Target, a beta-lactamase: MKNLIKNVWTVLMLLGLFVVTTTTNADLTISECSTGAECLDIGFQYGTGKGIKQDDFKAVKFYQKACDLKSGSGCFNLGLMYDTGKGIKQDDFKAVKFYQKACDLKSGSGCFNLGFMYDTGKGIKQDDFKAVKFYQKACDLKMDRVVLILGLCMTLARALNKMILKQ

Starting design, an 83-residue minibinder: DDDEEEAMKEVKEVIERLIRKLDERPPSPAVKEAIEILEEGLEKAKKGDTVPKVLYYLINALNLVRDMTEDILDEIEEEVEAE

Modelled complex:
């Protein structure tokens, strides 16, 4: 039975009929993600077009589900979609909301972008002290390997001290 | 002042290395967008924006190409160590 099914799939692939079935199976798999990590990965595939046709609207849906399942990276990517208006109407207040949730869930990138929103007054009242606080928390959470490898967190700390001293 | 200028020099060098590594990859919408974001970061640096504001672009670009980020960072590390 299993070998017969594989032979049928091979024949359909050669005849070009597999595309419809593959699309249907991908949609079913995506609708059935049950963990934050699974939903995040599917959101990323849709957001970048890796392995499937890019669809920012679906990326938003899966990032939202990942965030609801307590994925810090899911909340961070949802915040980015609101920040940039990709796949959803741009909304800086919601970007801040989801960056805050991401930061609370220990996403270093979420904390960093929350710091950026305070630094620029985007979607929230500008506040240099809160910007510095969240930038520092991002480094404590090891938000990105490039920051660690090249000592950019030390560089960032020097720049943040200058921001504070200007006050 | 000299500390902030040195910090910005380090950030710009990382961005420039990252652009070169992304240019070596097969073209894709994600790679193209990541390069555009990184180039915007360099433009903000030229206009005198702060290190954190320029790093915002670096972090967002790396998120966009996170499937290849580890390989690219390994290559950059090797280049920096060889210098």
């Amino acid at each position: 039975m299993k070998n017969l099914i594989k032979n049928v799939w091979t024949v359909l692939m050669l005849l070009g009929l597999f595309v419809v079935t593959t699309t249907t199976n991908a949609d079913l798999t995506i609708s059935e993600c049950s963990t934050g990590a699974e939903c995040l990965d599917i959101g990323f595939q849709y957001g970048t077009g890796k392995g499937i046709k890019q669809d920012d609207f679906k990326a938003v849906k899966f990032y939202q589900k990942a965030c609801d399942l307590k994925s810090g990276s899911g909340c961070f990517n949802l915040g980015l979609m609101y920040d940039t208006g990709k796949g959803i109407k741009q909304d800086d207040f919601k970007a801040v909301k989801f960056y805050q949730k991401a930061c609370d869930l220990k996403s270093g990138s979420g904390c960093f972008n929350l710091g950026f929103m305070y630094d620029t007054g985007k979607g929230i009242k500008q506040d240099d002290f809160k910007a510095v606080k969240f930038y520092q928390k991002a480094c404590d959470l090891k938000m990105d390997r490039v920051v660690l490898i090249l000592g950019l967190c030390m560089t960032l700390a020097r720049a943040l001290n200058k921001m504070i001293l200007k006050q | 002042d000299d500390d902030e200028e040195e910090a910005m020099k380090e950030v710009k060098e990382v961005i420039e290395r990252l652009i070169r590594k992304l240019d070596e990859r097969p073209p894709s919408p994600a790679v193209k967008e990541a390069i555009e974001i990184l180039e915007e970061g360099l433009e903000k640096a030229k206009k005198g924006d702060t290190v954190p504001k320029v790093l915002y672009y670096l972090i967002n670009a790396l998120n966009l190409v996170r499937d290849m980020t580890e390989d690219i960072l390994d290559e950059i590390e090797e280049e920096v160590e060889a210098e």

The site is a mostly helical surface of the target. Its hydrophobic residues, including Phe44, Phe76, Phe112, Phe116, Val146 and Leu156, lie among polar ones such as Lys50, Asn77, Asp83, Asn113 and Arg145. The binder meets it mainly through helix 3, with support from helices 1 and 2. All structures here are models, so every effect on binding is a prediction rather than a measurement.

## Mutant 1: N63V

The binder's Asn63, in helix 3, rests against the target's Phe76 and hydrogen bonds to its Asn77. With valine there, the design is predicted to bind more weakly than the start. Val63 keeps the Phe76 contact and reaches Leu80 but cannot make the hydrogen bond. A nonpolar, branched side chain may be a poor match for this partly polar spot.

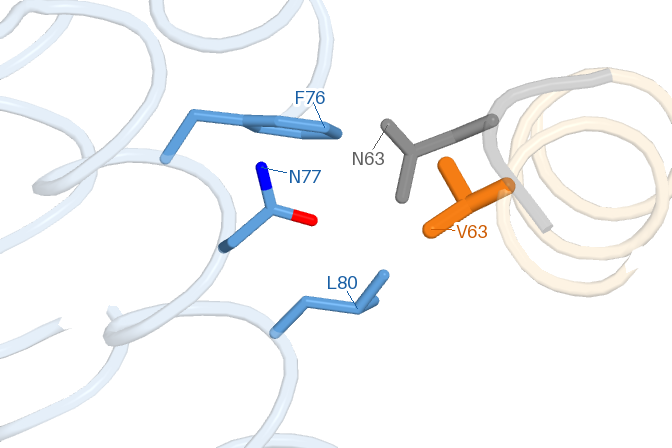
N63V with target Phe76, Asn77 and Leu80, showing the old side chain in gray, the new one in orange and the target's residues in blue. In every panel, a dashed line is a polar contact in that particular model; some don't hold up in repeat predictions, and the text doesn't count them.

## Mutant 2: D3Y+I59E

Asp3 in helix 1 has no lasting contact, while Ile59 in helix 3 sits against the target's Phe112 and Met143. The modelled interface deteriorates. Tyr3 hydrogen bonds to target Asp119 and Glu59 to target Ser73 and Ser109, but the binder shifts, trading several contacts elsewhere. Putting a charge in a hydrophobic seat is a plausible cause, though the two substitutions cannot be separated.

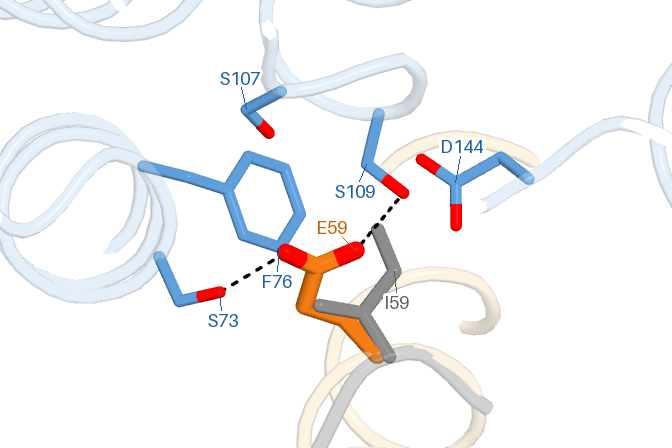
I59E with target Ser73, Phe76 and Ser109, the old binder laid onto the new pose.

## Mutant 3: D67S+D74S

In helix 3, Asp67 lies against the target's Phe44 and forms a salt bridge with its Lys50; Asp74 has no regular partner. The pair of serines is predicted to diminish binding. Ser67 only grazes Lys50, and Ser74 finds no steady contact. The lost salt bridge is the likeliest explanation, although removing negative charge at 74 could also matter.

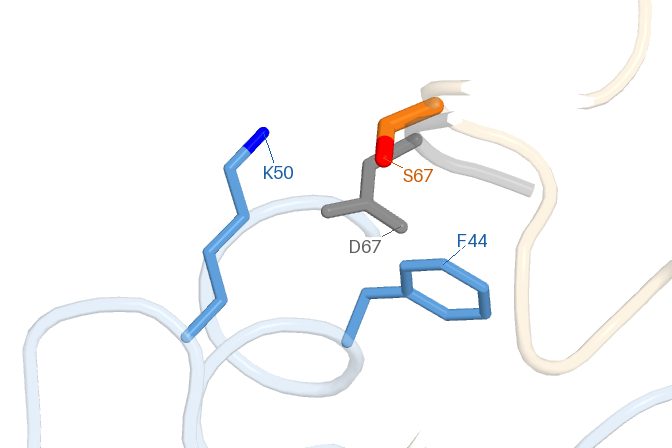
D67S with target Phe44 and Lys50.

## Mutant 4: Y56R

Tyr56 in helix 3 hydrogen bonds to the target's Asp83 and leans on its Asn113 and Phe116. Arginine is predicted to destabilize the complex. It makes a salt bridge with Asp83 and keeps touching Phe116, but brings positive charge near target Lys122, and the binder's Asn60 loses its hydrogen bond to Asn113. Those costs probably outweigh the new ion pair.

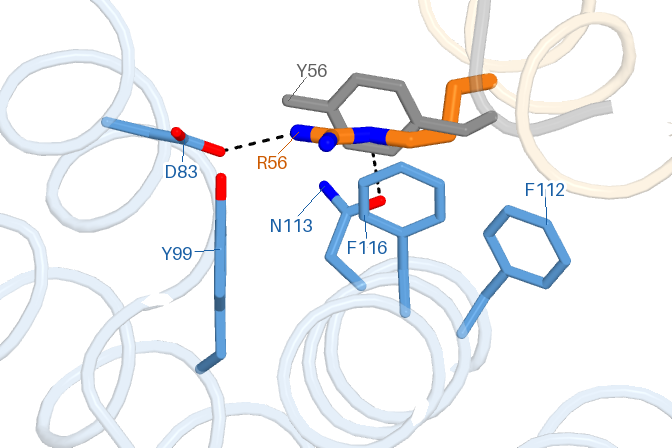
Y56R with target Asp83, Phe112, Asn113 and Phe116.

## Mutant 5: A7S+E70D

Ala7 in helix 1 brushes the target's Thr155 and Arg158, and Glu70 in helix 3 forms a salt bridge with its Arg145. The modelled interface improves, making this the running best. Ser7 touches the same residues just as lightly, while Asp70 keeps the salt bridge and adds a backbone hydrogen bond with Arg145. The shorter acid may fit more closely, but neither substitution is tested alone. Both are carried forward.

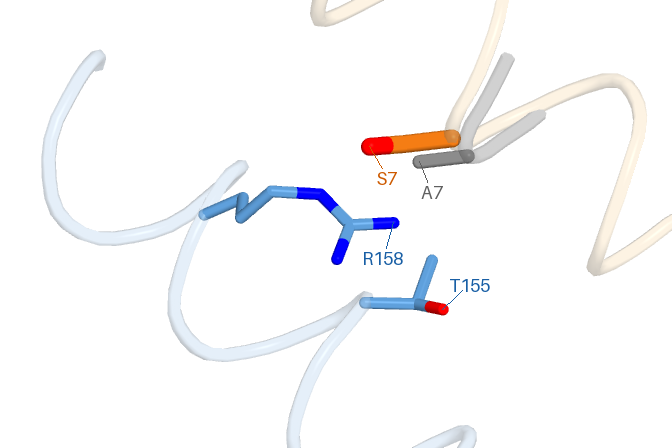
A7S with target Thr155 and Arg158.

## Mutant 6: E10L+P52Y

In the running best, Glu10 of helix 1 hydrogen bonds to target Thr155 and pairs with Arg158. Pro52, early in helix 3, nestles against target Tyr135 and Leu156. This mutant is predicted to bind much more weakly. Leu10 exchanges its polar contacts for one with target Leu152, while Tyr52 keeps proline's partners and adds Leu160, including a hydrogen bond to its backbone. Either the lost polar anchor or the bulkier ring could be responsible.

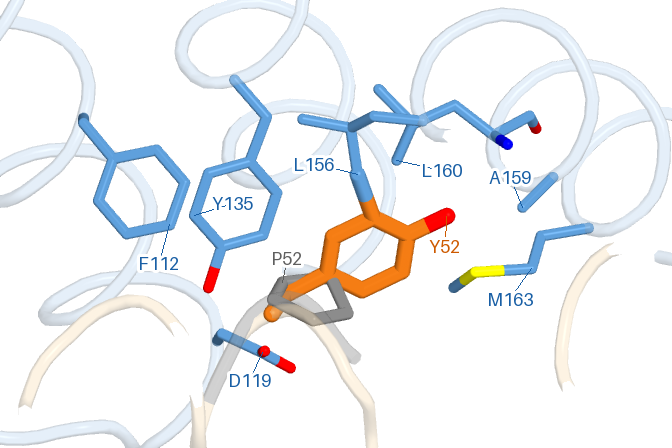
P52Y with target Tyr135, Leu156 and Leu160.

## Mutant 7: N63D

Asn63, which contacts target Phe76 and hydrogen bonds to Asn77, now becomes aspartate. The substitution is predicted to be harmless, with no real gain, and is not kept. Asp63 stays against Phe76 but loses the hydrogen bond. That bond alone is therefore unlikely to explain the valine result; a compact, polar side chain may be what counts.

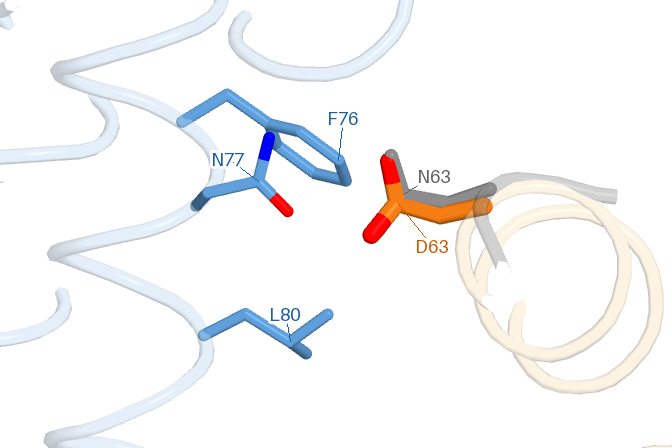
N63D with target Phe76, Asn77 and Leu80.

## Mutant 8: P52A

Here Pro52 is changed by itself, from its seat against the target's Tyr135 and Leu156. Alanine is predicted to be harmful. It still reaches Tyr135 but not Leu156, and a new contact between binder Leu55 and target Leu152 does not compensate. Proline's ring probably fills this space better, and its rigidity may help shape the beginning of the helix.

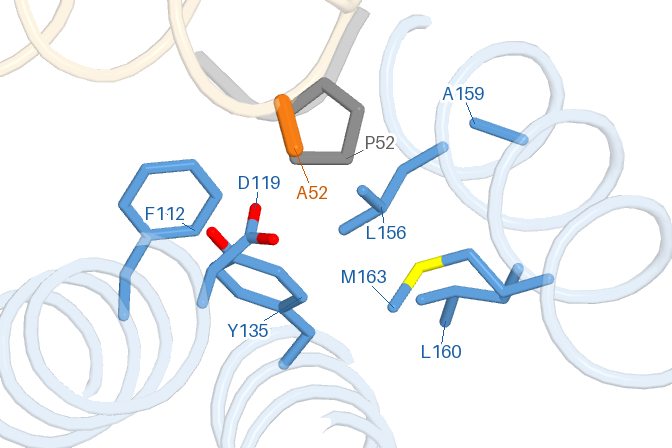
P52A with target Tyr135 and Leu156.

## Mutant 9: E33Q

Glu33 in helix 2 forms a salt bridge with the target's Lys86. With glutamine, predicted binding is about the same, and the running best stands. Gln33 hydrogen bonds to the same lysine, so a neutral polar partner appears to be enough here.

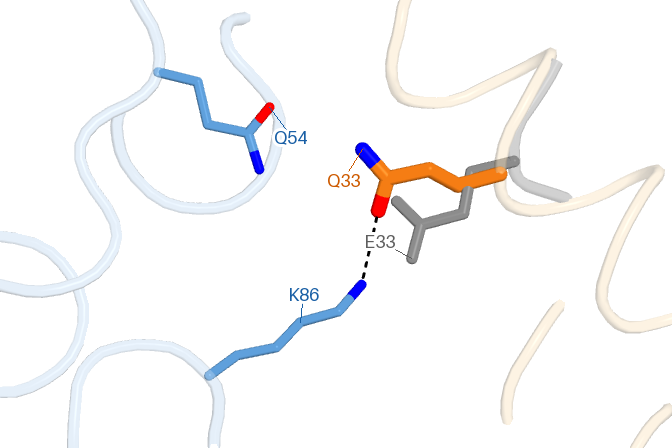
E33Q with target Gln54 and Lys86.

## Mutant 10: R66V

Arg66 in helix 3 lies against the target's Phe44. Valine leaves the modelled interface essentially as good as before and is not carried forward. Val66 also touches Phe44, suggesting that this contact needs some hydrocarbon surface but not arginine's charge or length.

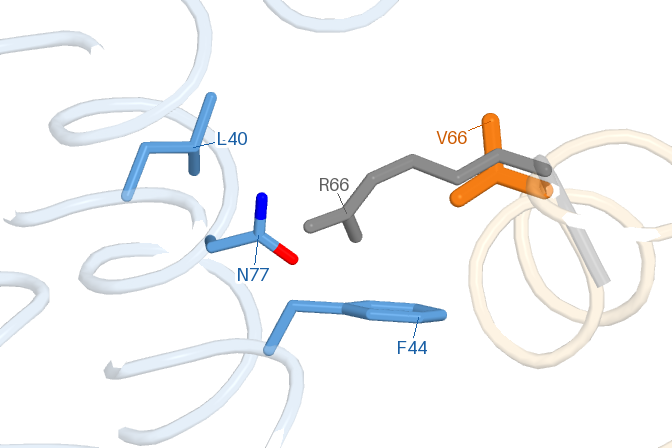
R66V with target Leu40, Phe44 and Asn77.

## Mutant 11: Y56R+D67K

Tyr56 contacts target Asp83, Asn113 and Phe116, and Asp67 pairs with target Lys50. Making both positions basic is predicted to diminish binding. Arg56 bridges to Asp83, again near Lys122, and Lys67 pairs with target Asp41 instead of Lys50. Binder Asn60 loses its bond to Asn113, and Ile59 its contact with Met143. Since Y56R is unfavorable alone, the effect of Lys67 is unclear.

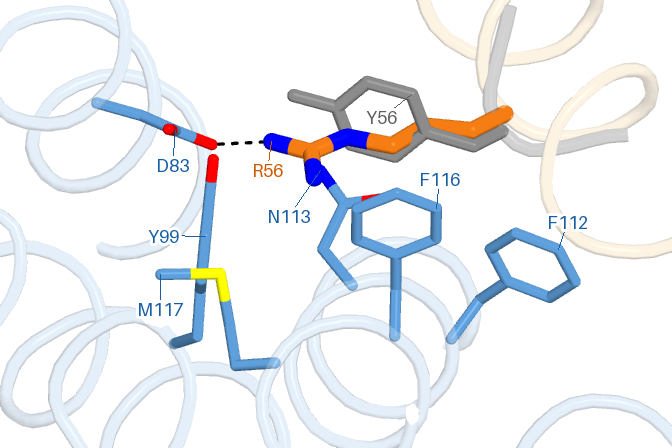
Y56R with target Asp83, Asn113 and Phe116.

## Mutant 12: N63F

Phenylalanine replaces Asn63 at its place beside the target's Phe76 and Asn77. The modelled interface deteriorates sharply. Phe63 presses on Phe76, Asn77 and Leu80 with no hydrogen bond, and binder Ala30 comes away from target Thr48. As with valine, added hydrophobic contact brings no benefit, perhaps because it covers the polar Asn77 without offering a partner.

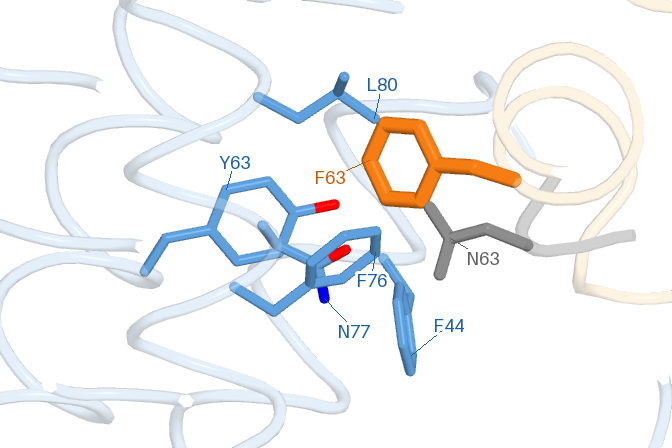
N63F with target Phe76, Asn77 and Leu80.

## Mutant 13: L73M

In the running best, Leu73 of helix 3 rests on the target's Arg145. The methionine mutant is predicted to bind more tightly and becomes the running best, retaining Ser7 and Asp70. Met73 settles against target Val146 and Leu150. Its longer, unbranched side chain probably reaches this hydrophobic patch more easily than leucine does.

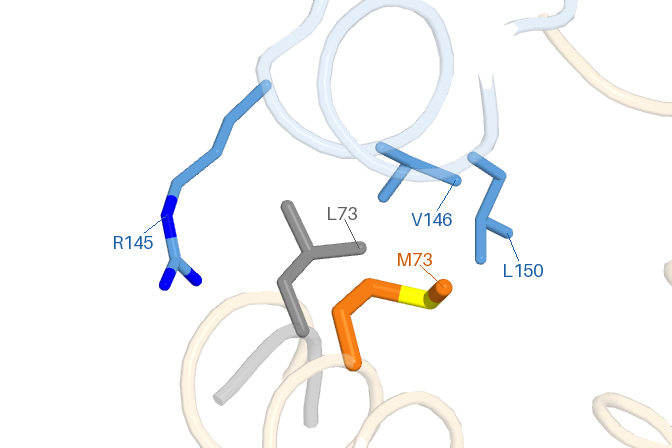
L73M with target Arg145, Val146 and Leu150.

## Mutant 14: P52E+Y56F

Pro52 sits against target Tyr135 and Leu156, while Tyr56 contacts Asn113 and Phe116 and hydrogen bonds to Asp83. Together the substitutions are predicted to destabilize the complex severely. Glu52 loses Leu156 and lies near the like charge of target Asp119. Phe56 keeps the ring contacts but has no hydroxyl for Asp83. The binder shifts, and its Glu10, Val14 and Val51 lose contacts. Either substitution could contribute.

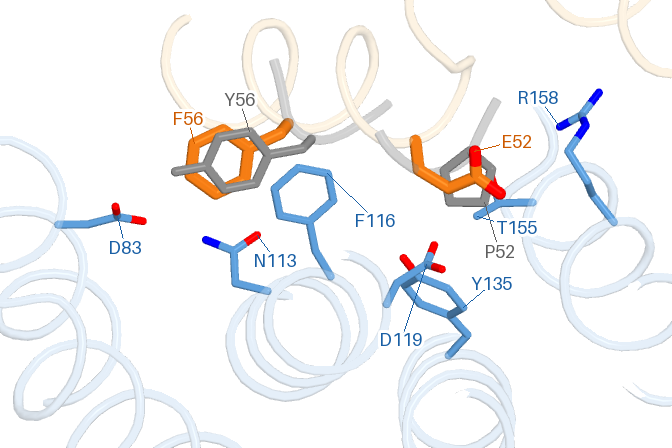
P52E+Y56F with target Asp83, Asn113, Phe116, Asp119 and Tyr135.

## Mutant 15: N63V

Valine is tried at 63 again, now with Ser7, Asp70 and Met73 present, and asparagine still contacting target Phe76 and Asn77 beforehand. This time it is predicted to be very harmful. Val63 touches Phe76 and Leu80 as it did earlier, which fits a preference for a small polar residue. The contacts do not explain the larger penalty.

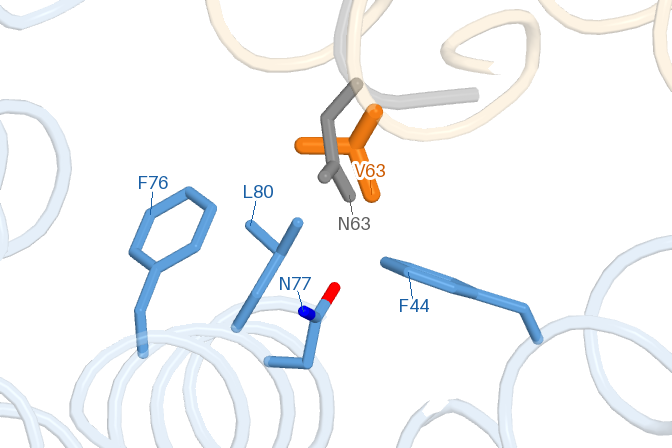
N63V with target Phe76, Asn77 and Leu80.

## Mutant 16: N60F

Asn60 in helix 3 hydrogen bonds to the target's Asn113. Phenylalanine is predicted to diminish binding greatly. The ring lies against target Thr84 and cannot replace the bond to Asn113. This suggests that the amide pairing is worth more than added bulk, and it is the same bond that disappears in the Arg56 mutants.

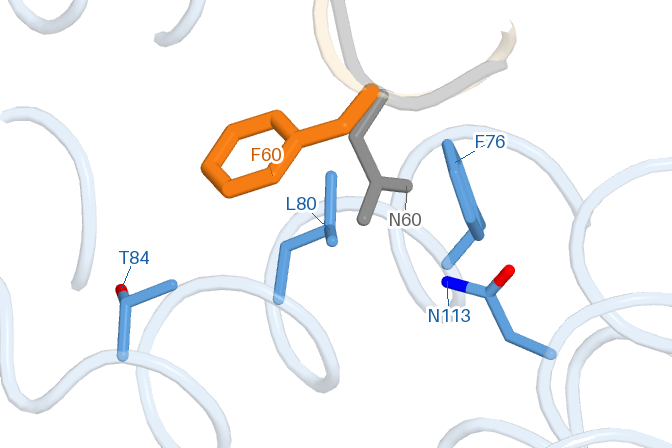
N60F with target Thr84 and Asn113.

## Mutant 17: Y56R

Arginine alone replaces Tyr56 in the running best, where the tyrosine contacts target Asp83, Asn113 and Phe116. The design is predicted to bind far more weakly. Once more Arg56 pairs with Asp83, sits near Lys122 and costs binder Asn60 its hydrogen bond. Binder Lys53 also leaves target Asp119 and Thr120. Tyrosine probably suits this spot because it satisfies Asp83 without adding charge or disturbing its neighbors.

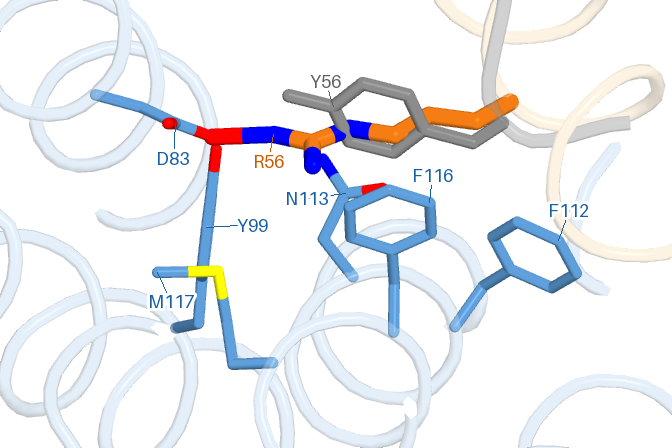
Y56R with target Asp83, Phe112, Asn113 and Phe116.

## The resulting design

The best design overall is mutant 13, carrying A7S+E70D+L73M: DDDEEESMKEVKEVIERLIRKLDERPPSPAVKEAIEILEEGLEKAKKGDTVPKVLYYLINALNLVRDMTDDIMDEIEEEVEAE

It is predicted to bind far more tightly than the start, and its interface is modelled with confidence. In this model, binder Ser7 hydrogen bonds to target Arg158, and binder Asp74 joins Asp70 in pairing with target Arg145.

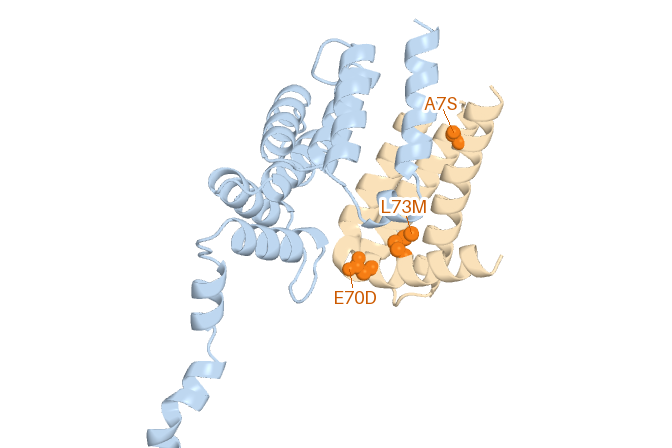
The whole final complex, with the target in pale blue, the binder in pale orange and the side chains that differ from the start as orange spheres.

## What this target wants

The predictions favor a binder whose helix 3 carries the interface with a mix of hydrophobic and small polar side chains. They prefer proline at 52 against the target's Tyr135 and Leu156, tyrosine at 56 beside Asp83 and Phe116, and methionine at 73 on Val146 and Leu150. Position 60 is best kept as asparagine, facing target Asn113, and 63 as a compact polar residue, asparagine or aspartate.

Evidence from paired substitutions is less certain, but supports a hydrophobic residue at 59, acids at 10 and 67 facing target Arg158 and Lys50, and serine at 7 together with aspartate at 70. Positions 33 and 66 look more tolerant, accepting glutamine and valine respectively.

The predictions argue against hydrophobic replacements at 60 or 63, arginine at 56, and shrinking Pro52 to alanine. Across these models, a new contact or salt bridge is no assurance of tighter predicted binding, especially when it displaces a polar pairing that already fits.